Substitutions in a nanobody against a bacterial polyketide cyclase

The target is a bacterial polyketide cyclase: MSTPRHIGISIACSLERAYALLAPPEHFPLWASGLAGALRRAGDGWLADTPHGAMPVRFSPLNDYGVLDHWLSPPGQAEVYIPLRLLARDDGCELVLTLFRPPGVDDARFEADAAWMARDLAAAKAWLESQPAS

The starting binder is a nanobody (VHH): QVQLQESGGGLVQAGGSLRLSCAASGSTGSIFAMGWYRQAPGKEREQVAGIYADDAATYADSVKGRFTISRDNDTVYLQMNSLKPEDTAVYYCAAEVGRGLFLVTSILYWGQGTQVTVSS

Modelled complex:
Amino acid sequence: MSTPRHIGISIACSLERAYALLAPPEHFPLWASGLAGALRRAGDGWLADTPHGAMPVRFSPLNDYGVLDHWLSPPGQAEVYIPLRLLARDDGCELVLTLFRPPGVDDARFEADAAWMARDLAAAKAWLESQPAS
Amino acid sequence: QVQLQESGGGLVQAGGSLRLSCAASGSTGSIFAMGWYRQAPGKEREQVAGIYADDAATYADSVKGRFTISRDNDTVYLQMNSLKPEDTAVYYCAAEVGRGLFLVTSILYWGQGTQVTVSS
Repeated sequence: MSTPRHIGISIACSLERAYALLAPPEHFPLWASGLAGALRRAGDGWLADTPHGAMPVRFSPLNDYGVLDHWLSPPGQAEVYIPLRLLARDDGCELVLTLFRPPGVDDARFEADAAWMARDLAAAKAWLESQPAS
Repeated sequence: QVQLQESGGGLVQAGGSLRLSCAASGSTGSIFAMGWYRQAPGKEREQVAGIYADDAATYADSVKGRFTISRDNDTVYLQMNSLKPEDTAVYYCAAEVGRGLFLVTSILYWGQGTQVTVSS
């Protein structure tokens, strides 16, 4: 069993505000790369339109614990779990992604994936910190 | 959408060198990786070299020490030295997009290919 990567970033806003902005599925394209403009409601759930077909996306229920997990169902593949969490801090919060190494992925690719995820977390931070304090 | 334009192929004698270029255009900020594949007549297409957004490079064993991949912004180069007749193939540039929190749906975009012919 390989060691996962825990990738975190500190955000200068409360957990409650960060959660309200990040949790709605319709906000994902505003801060999550690779999905901008491609996520749509379909019945009780959500679909990401990909060149390989529509991909169901399932989100964790709304909660008070900062859980922003989602599950991806790529066509013809097993479901993929993406754990994403907010942790409260005295004057802000921490956003943490856990990245598990898929079978057959070598070190170079896994490190590149981790670096790409760190870039996505930085974009989420920038987006959150640019929002009006309403 | 990403569009890829290759150049630099041609005819060269064994032991010679060529430099391939691949210019990417369109939504290039979504490119996680670029690379080169080749296909000789009657054979399967194989990856030759790749470069990730963090500039880490990978190579097929058959070209290690002879080929070097590099990137300058949205253009990727393949420097091919000490060419052998078995390197003769159509070389295709490829770009991988669709990474991020939705990593599982990578999309490969392909160039039209450029012929490399190594005569003995």

The site has two parts. A helical stretch of the target presents A108, R109, A112, D113, W116 and M117, mixing nonpolar surface with opposite charges. Nearby strands and loops supply T50, H52, M55, L72 and P74. The binder meets the helix with all three of its binding loops, the CDRs, and reaches the strands with CDR3.

All structures and binding outcomes here are computed, not measured. Numbering is sequential along each chain and follows no antibody scheme. Each round alters the parent sequence, meaning the best design so far.

Round 1. L103A/T105L changes CDR3, where L103 rests on target D113 and M117, and T105 on target T50 and M55. Against the parent sequence, the variant ties on predicted affinity and is set aside. The pose shifts: A103 meets target L72, L105 keeps only target M55, and binder L101 loses its backbone hydrogen bond to target D120. Binder F102 finds new nonpolar partners, so gains and losses may cancel.

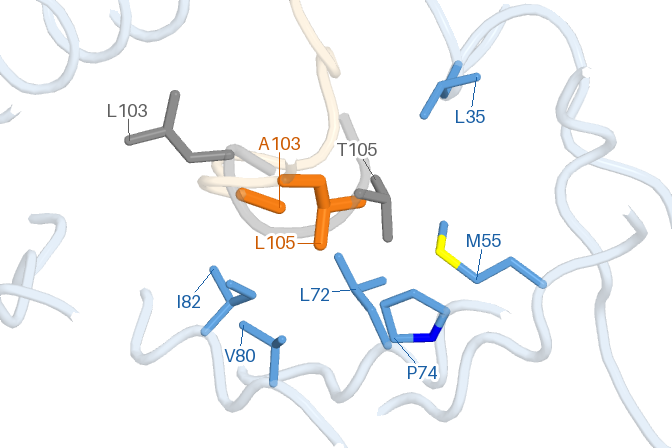
T105L and L103A near target M55, L72 and P74, with the old binder laid onto the new pose, old side chains gray, new ones orange and target residues blue. In every panel, a dashed line is a polar contact in that particular model; a bond that most other predictions lack is treated as absent in the text.

Round 2. In D54N/F102Y, D54 of CDR2 starts against target A112, and F102 of CDR3 among target F28, L35, H70 and L72. For this pair, predicted binding is higher, and the variant becomes the parent sequence. In a shifted pose, N54 stays on target A112, while Y102 hydrogen-bonds to target H70 and packs against it and target L72, I82 and M117. Binder L101 again loses its hydrogen bond. The new hydroxyl may help, as may removing a negative charge near target E111 and D113.

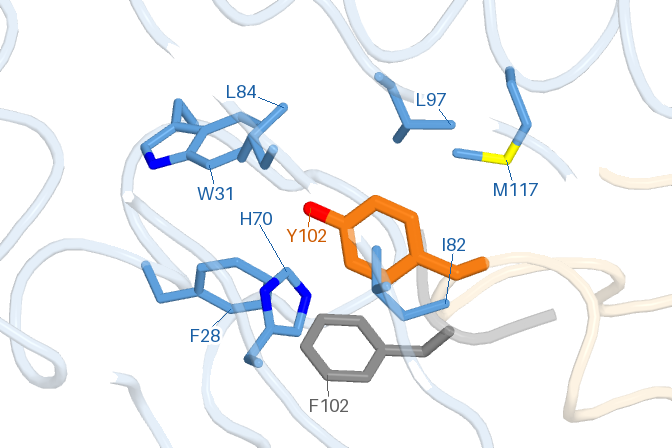
F102Y with target F28, H70, I82 and M117.

Round 3. N54Y/Y102W enlarges the same positions, where N54 touches target A112 and Y102 contacts target H70, L72, I82 and M117. The predicted effect is to weaken binding, so the parent sequence stays. Y54 lies on target A115 and W116. W102 keeps a hydrogen bond to target H70 but leaves target I82 and M117, suggesting that the larger ring fits less well, though Y54 could also be responsible.

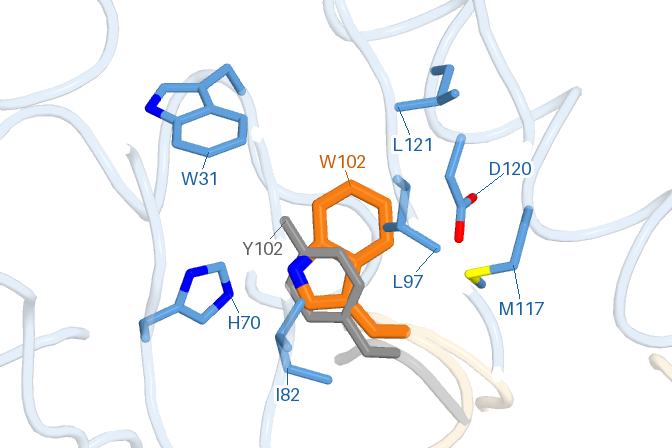
Y102W with target H70, I82 and M117.

Round 4. L103I/V104A alters L103, now on target L99, D113 and M117, and V104, on target M55, L72, P74 and V80. The variant matches the parent sequence in predicted affinity and is not kept. I103 has no stable partner, and A104 only grazes target Q77. Losing this packing at little cost suggests that neither original side chain is an anchor.

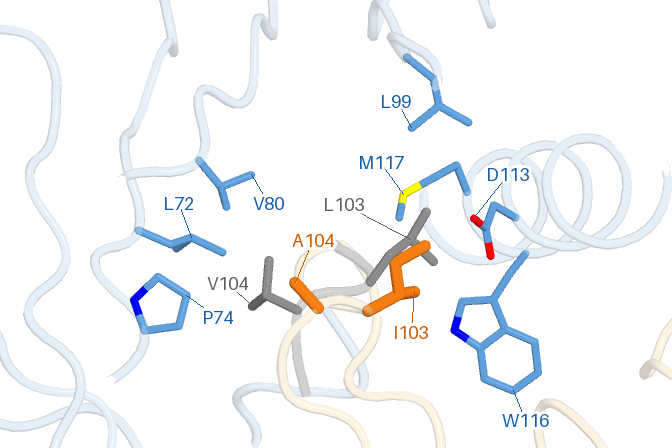
V104A and L103I with target L72, P74, V80 and M117.

Round 5. A53F/L103A replaces A53 of CDR2, which touches target W116, and L103, which lies on target L99, D113 and M117. Computed binding is higher, and both substitutions enter the parent sequence. F53 spreads across target A112, A115, W116 and R119, while A103 makes no lasting contact. The small target alanines plausibly leave room for a ring to bury helix surface, although A53F is never tested alone.

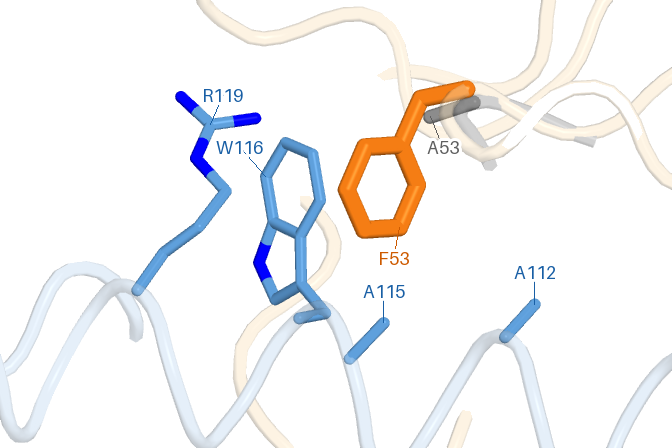
A53F with target A112, A115, W116 and R119.

Round 6. G29N/Y52D changes G29 of CDR1, whose backbone hydrogen-bonds to target R119, and Y52 of CDR2, which covers target A108, R109 and A112. The pair is predicted to weaken binding greatly and is dropped. N29 preserves the backbone bond, but D52 reaches only target A112, and binder N54 loses that same partner. A short carboxylate probably cannot replace the ring's broad packing, even with an arginine nearby.

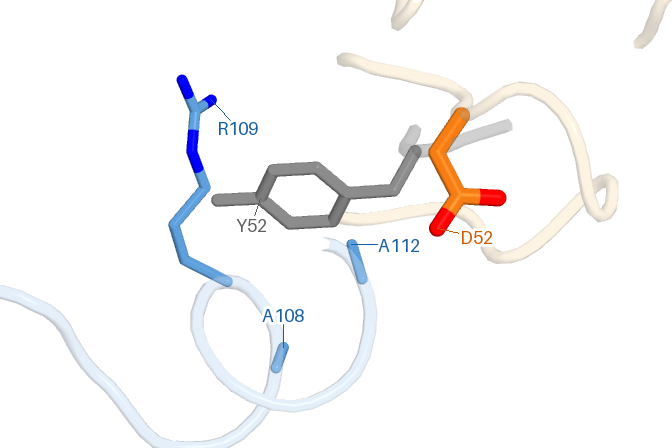
Y52D with target A108, R109 and A112.

Round 7. F32R/Y52I replaces F32 of CDR1, seated on target A112, D113 and W116, and Y52, on target A108, R109 and A112. Against the parent sequence, the variant loses heavily on predicted affinity. The model cannot place it reliably, so its contacts are unknown. Removing both rings may strip away too much of the surface that holds the helix.

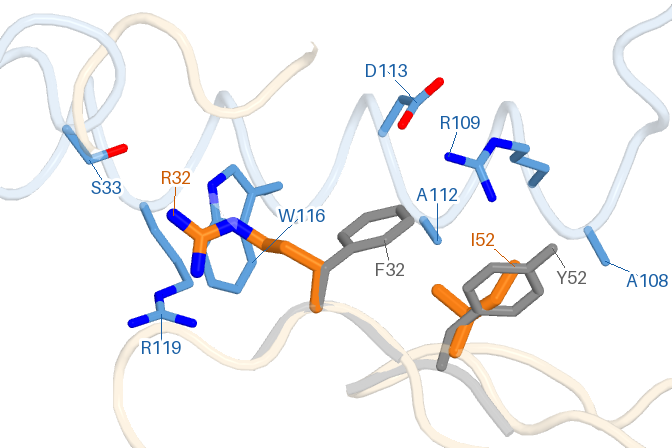
F32R and Y52I near target R109, A112 and W116, with the variant laid onto the earlier design's pose.

Round 8. G29S/T105L revisits G29, with its backbone bond to target R119, and T105, on target T50 and M55. Expected binding holds steady, and the parent sequence is retained. S29 merely brushes target W116 and R119, while L105 keeps the threonine's partners. The backbone bond appears dispensable here, and, as in round 1, leucine at 105 brings no evident advantage.

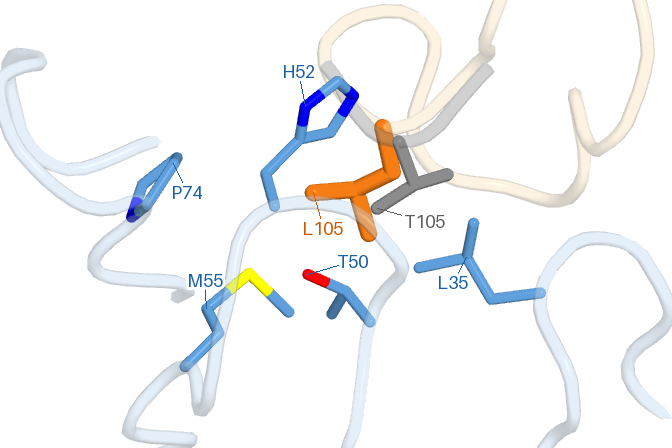
T105L with target T50, H52 and M55.

Round 9. G29E/Y52W puts an acid at G29, bonded through its backbone to target R119, and a larger ring at Y52, over target A108, R109 and A112. The modelled effect is weaker binding, so neither substitution is kept. Both positions retain their partners, and binder F32 adds target R109. The contacts do not explain the loss.

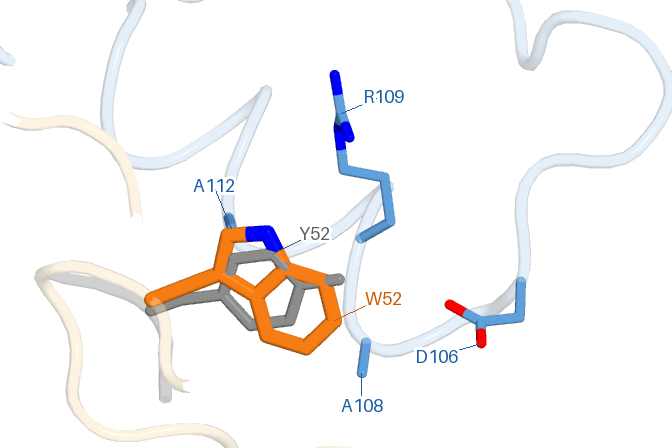
Y52W with target A108, R109 and A112.

Round 10. F53Y/E96D makes two conservative changes: F53 lies on target A112, A115, W116 and R119, and E96 of CDR3 forms a salt bridge with target R109. The variant falls far below the parent sequence in predicted affinity. Y53 slips off target A112, D96 finds no stable partner, and binder R99 loses its salt bridge to target D113. Aspartate, one carbon shorter than glutamate, probably cannot reach target R109, which may unsettle the neighbouring charge pair. The added hydroxyl at 53 could contribute too.

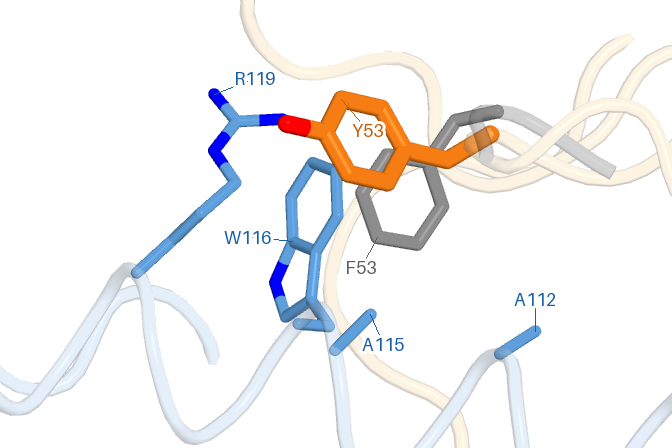
F53Y with target A112, A115, W116 and R119.

Round 11. F32I/A103G changes F32, on target A112, D113 and W116, and A103, which has no regular partner. For this pair, predicted binding is lower, and the parent sequence stands. I32 retains only target W116, and G103 remains unengaged. Binder Y102 gains a hydrogen bond to the backbone of target F100 and packing on target P102. Isoleucine may cover too little of the helix, or glycine may loosen CDR3.

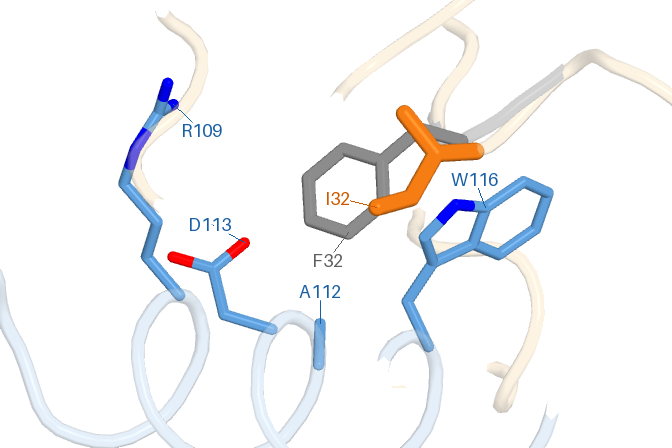
F32I with target A112, D113 and W116.

Round 12. F32E/Y52E puts acids in place of F32, on target A112, D113 and W116, and Y52, on target A108, R109 and A112. This is predicted to weaken binding sharply, and the variant is discarded. As in round 7, no trustworthy pose emerges. Charged groups are costly to bury against alanine and tryptophan, and E32 might also repel target D113.

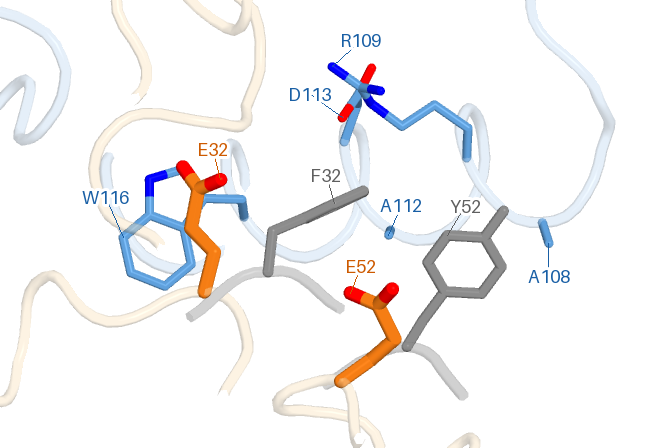
F32E and Y52E with target R109, A112, D113 and W116.

Round 13. Y52M/V104L alters Y52, over target A108, R109 and A112, and V104, now against target P74 and Q77. The variant loses to the parent sequence on computed affinity. M52 keeps the tyrosine's partners, while L104 touches only target P74. Together with round 9, this hints that position 52 needs a particular shape as well as reach, though the second substitution could explain either loss.

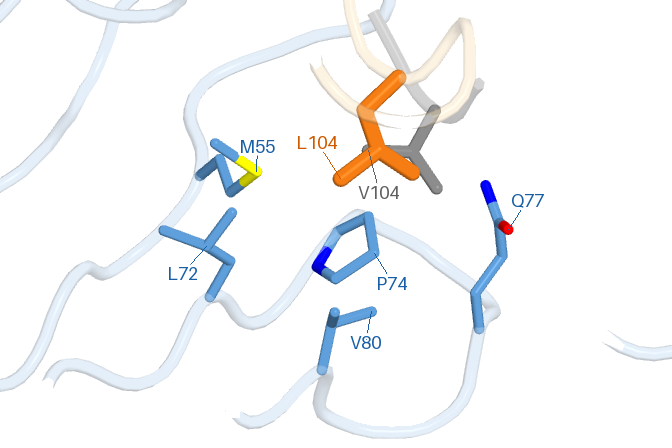
V104L with target L72, P74 and Q77.

Round 14. Y52R/G100F replaces Y52, on target A108, R109 and A112, and G100 of CDR3, which skims target S33, G34, W116 and M117. Predicted binding is much lower, and the pair is dropped. The binder's placement is too uncertain to read contacts from. R52 would put a positive charge beside target R109, and F100 may crowd a space that suits glycine.

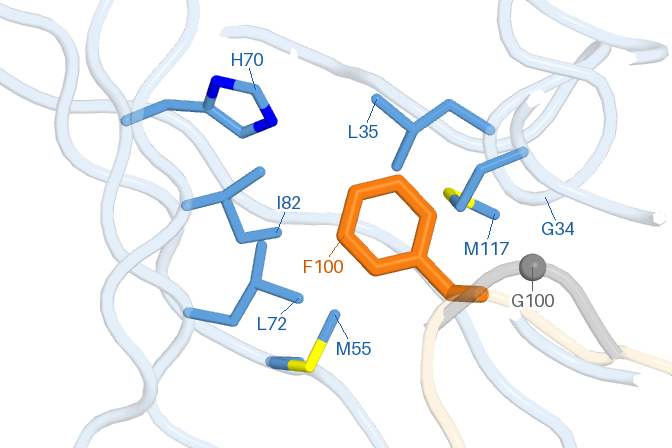
G100F with target G34, L35, L72 and M117.

Round 15. F32T/G100N shrinks F32, on target A112, D113 and W116, and enlarges G100, lightly touching target S33, G34, W116 and M117. The computed effect is a large weakening, so the parent sequence remains. T32 holds only target W116, and N100 presses on target G34. Binder G29 and R99 lose their backbone bonds to target R119 and W116 respectively, and binder T105 leaves target T50. Lost ring packing or crowding at 100 could each disturb the loops.

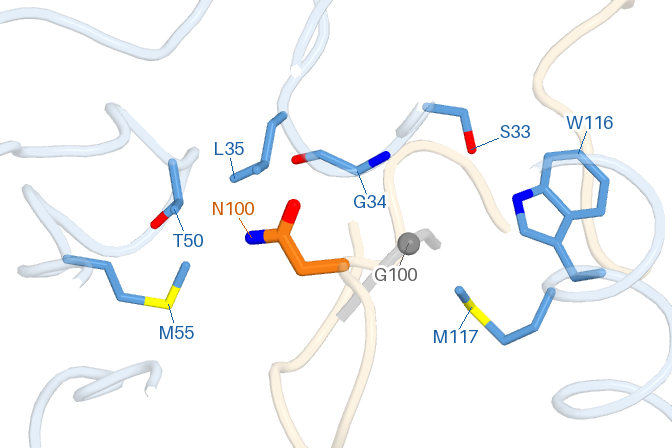
G100N with target S33, G34, W116 and M117.

Round 16. F32D/L101I changes F32, on target A112, D113 and W116, and L101 of CDR3, now only grazing target G34 and L72. Against the parent sequence, the variant loses by a wide margin on predicted affinity. I101 nestles among target I82, L97, L99 and M117, but D32 keeps only target W116, and the same backbone bonds vanish as in round 15. The extra CDR3 packing apparently cannot offset a poorer fit along the helix.

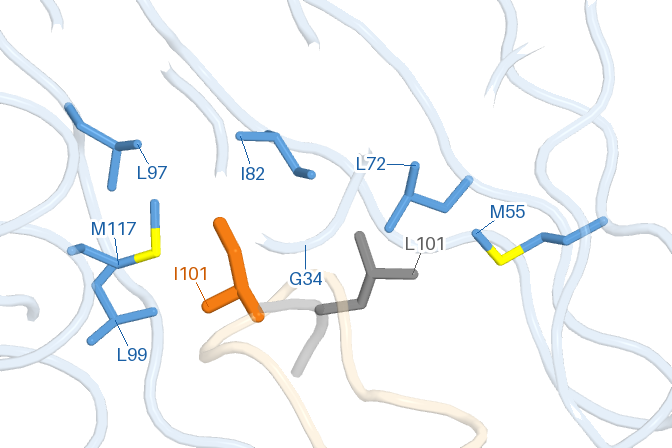
L101I with target I82, L97, L99 and M117.

The best design is the round 5 variant, carrying A53F/D54N/F102Y/L103A: QVQLQESGGGLVQAGGSLRLSCAASGSTGSIFAMGWYRQAPGKEREQVAGIYFNDAATYADSVKGRFTISRDNDTVYLQMNSLKPEDTAVYYCAAEVGRGLYAVTSILYWGQGTQVTVSS

It is predicted to bind far better than the starting nanobody, with moderate confidence in the modelled interface.

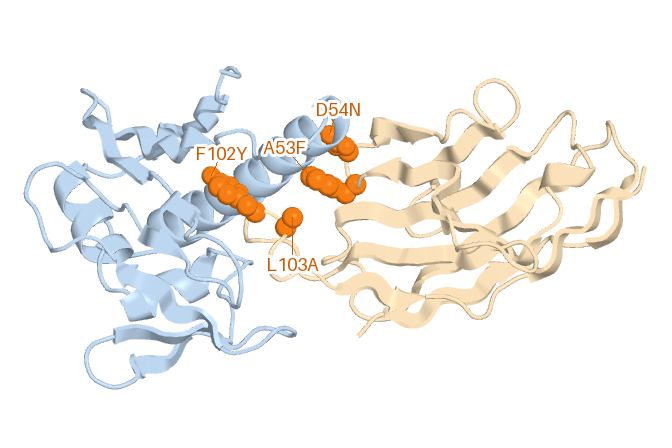
The whole final complex, with the target pale blue, the binder pale orange and the side chains that differ from the start as orange spheres.

The predictions favor a binder that lays aromatic rings along the target helix: F32 on target A112, D113 and W116, Y52 on target A108, R109 and A112, and F53 on target A112, A115, W116 and R119. They also favor two salt bridges, from binder E96 to target R109 and from binder R99 to target D113, with the full length of glutamate at 96.

Neutral N54 and Y102 are favored as a pair, although in the final model Y102 packs only on target I82, so its earlier hydrogen bond is uncertain. Binder V104, T105 and S106 meet the target's strands and loops, the last through a backbone bond to target H52. Positions 103 to 105 appear comparatively tolerant.

Every variant replacing binder F32, Y52 or G100 is predicted to bind worse, most severely when it introduces charged or polar side chains. Since substitutions always come in pairs, each position's share is an inference. With that caution, the predictions favor keeping the rings and avoiding charge at 32 and 52, a shorter acid at 96, bulk at 100, and larger rings at 54 and 102 together.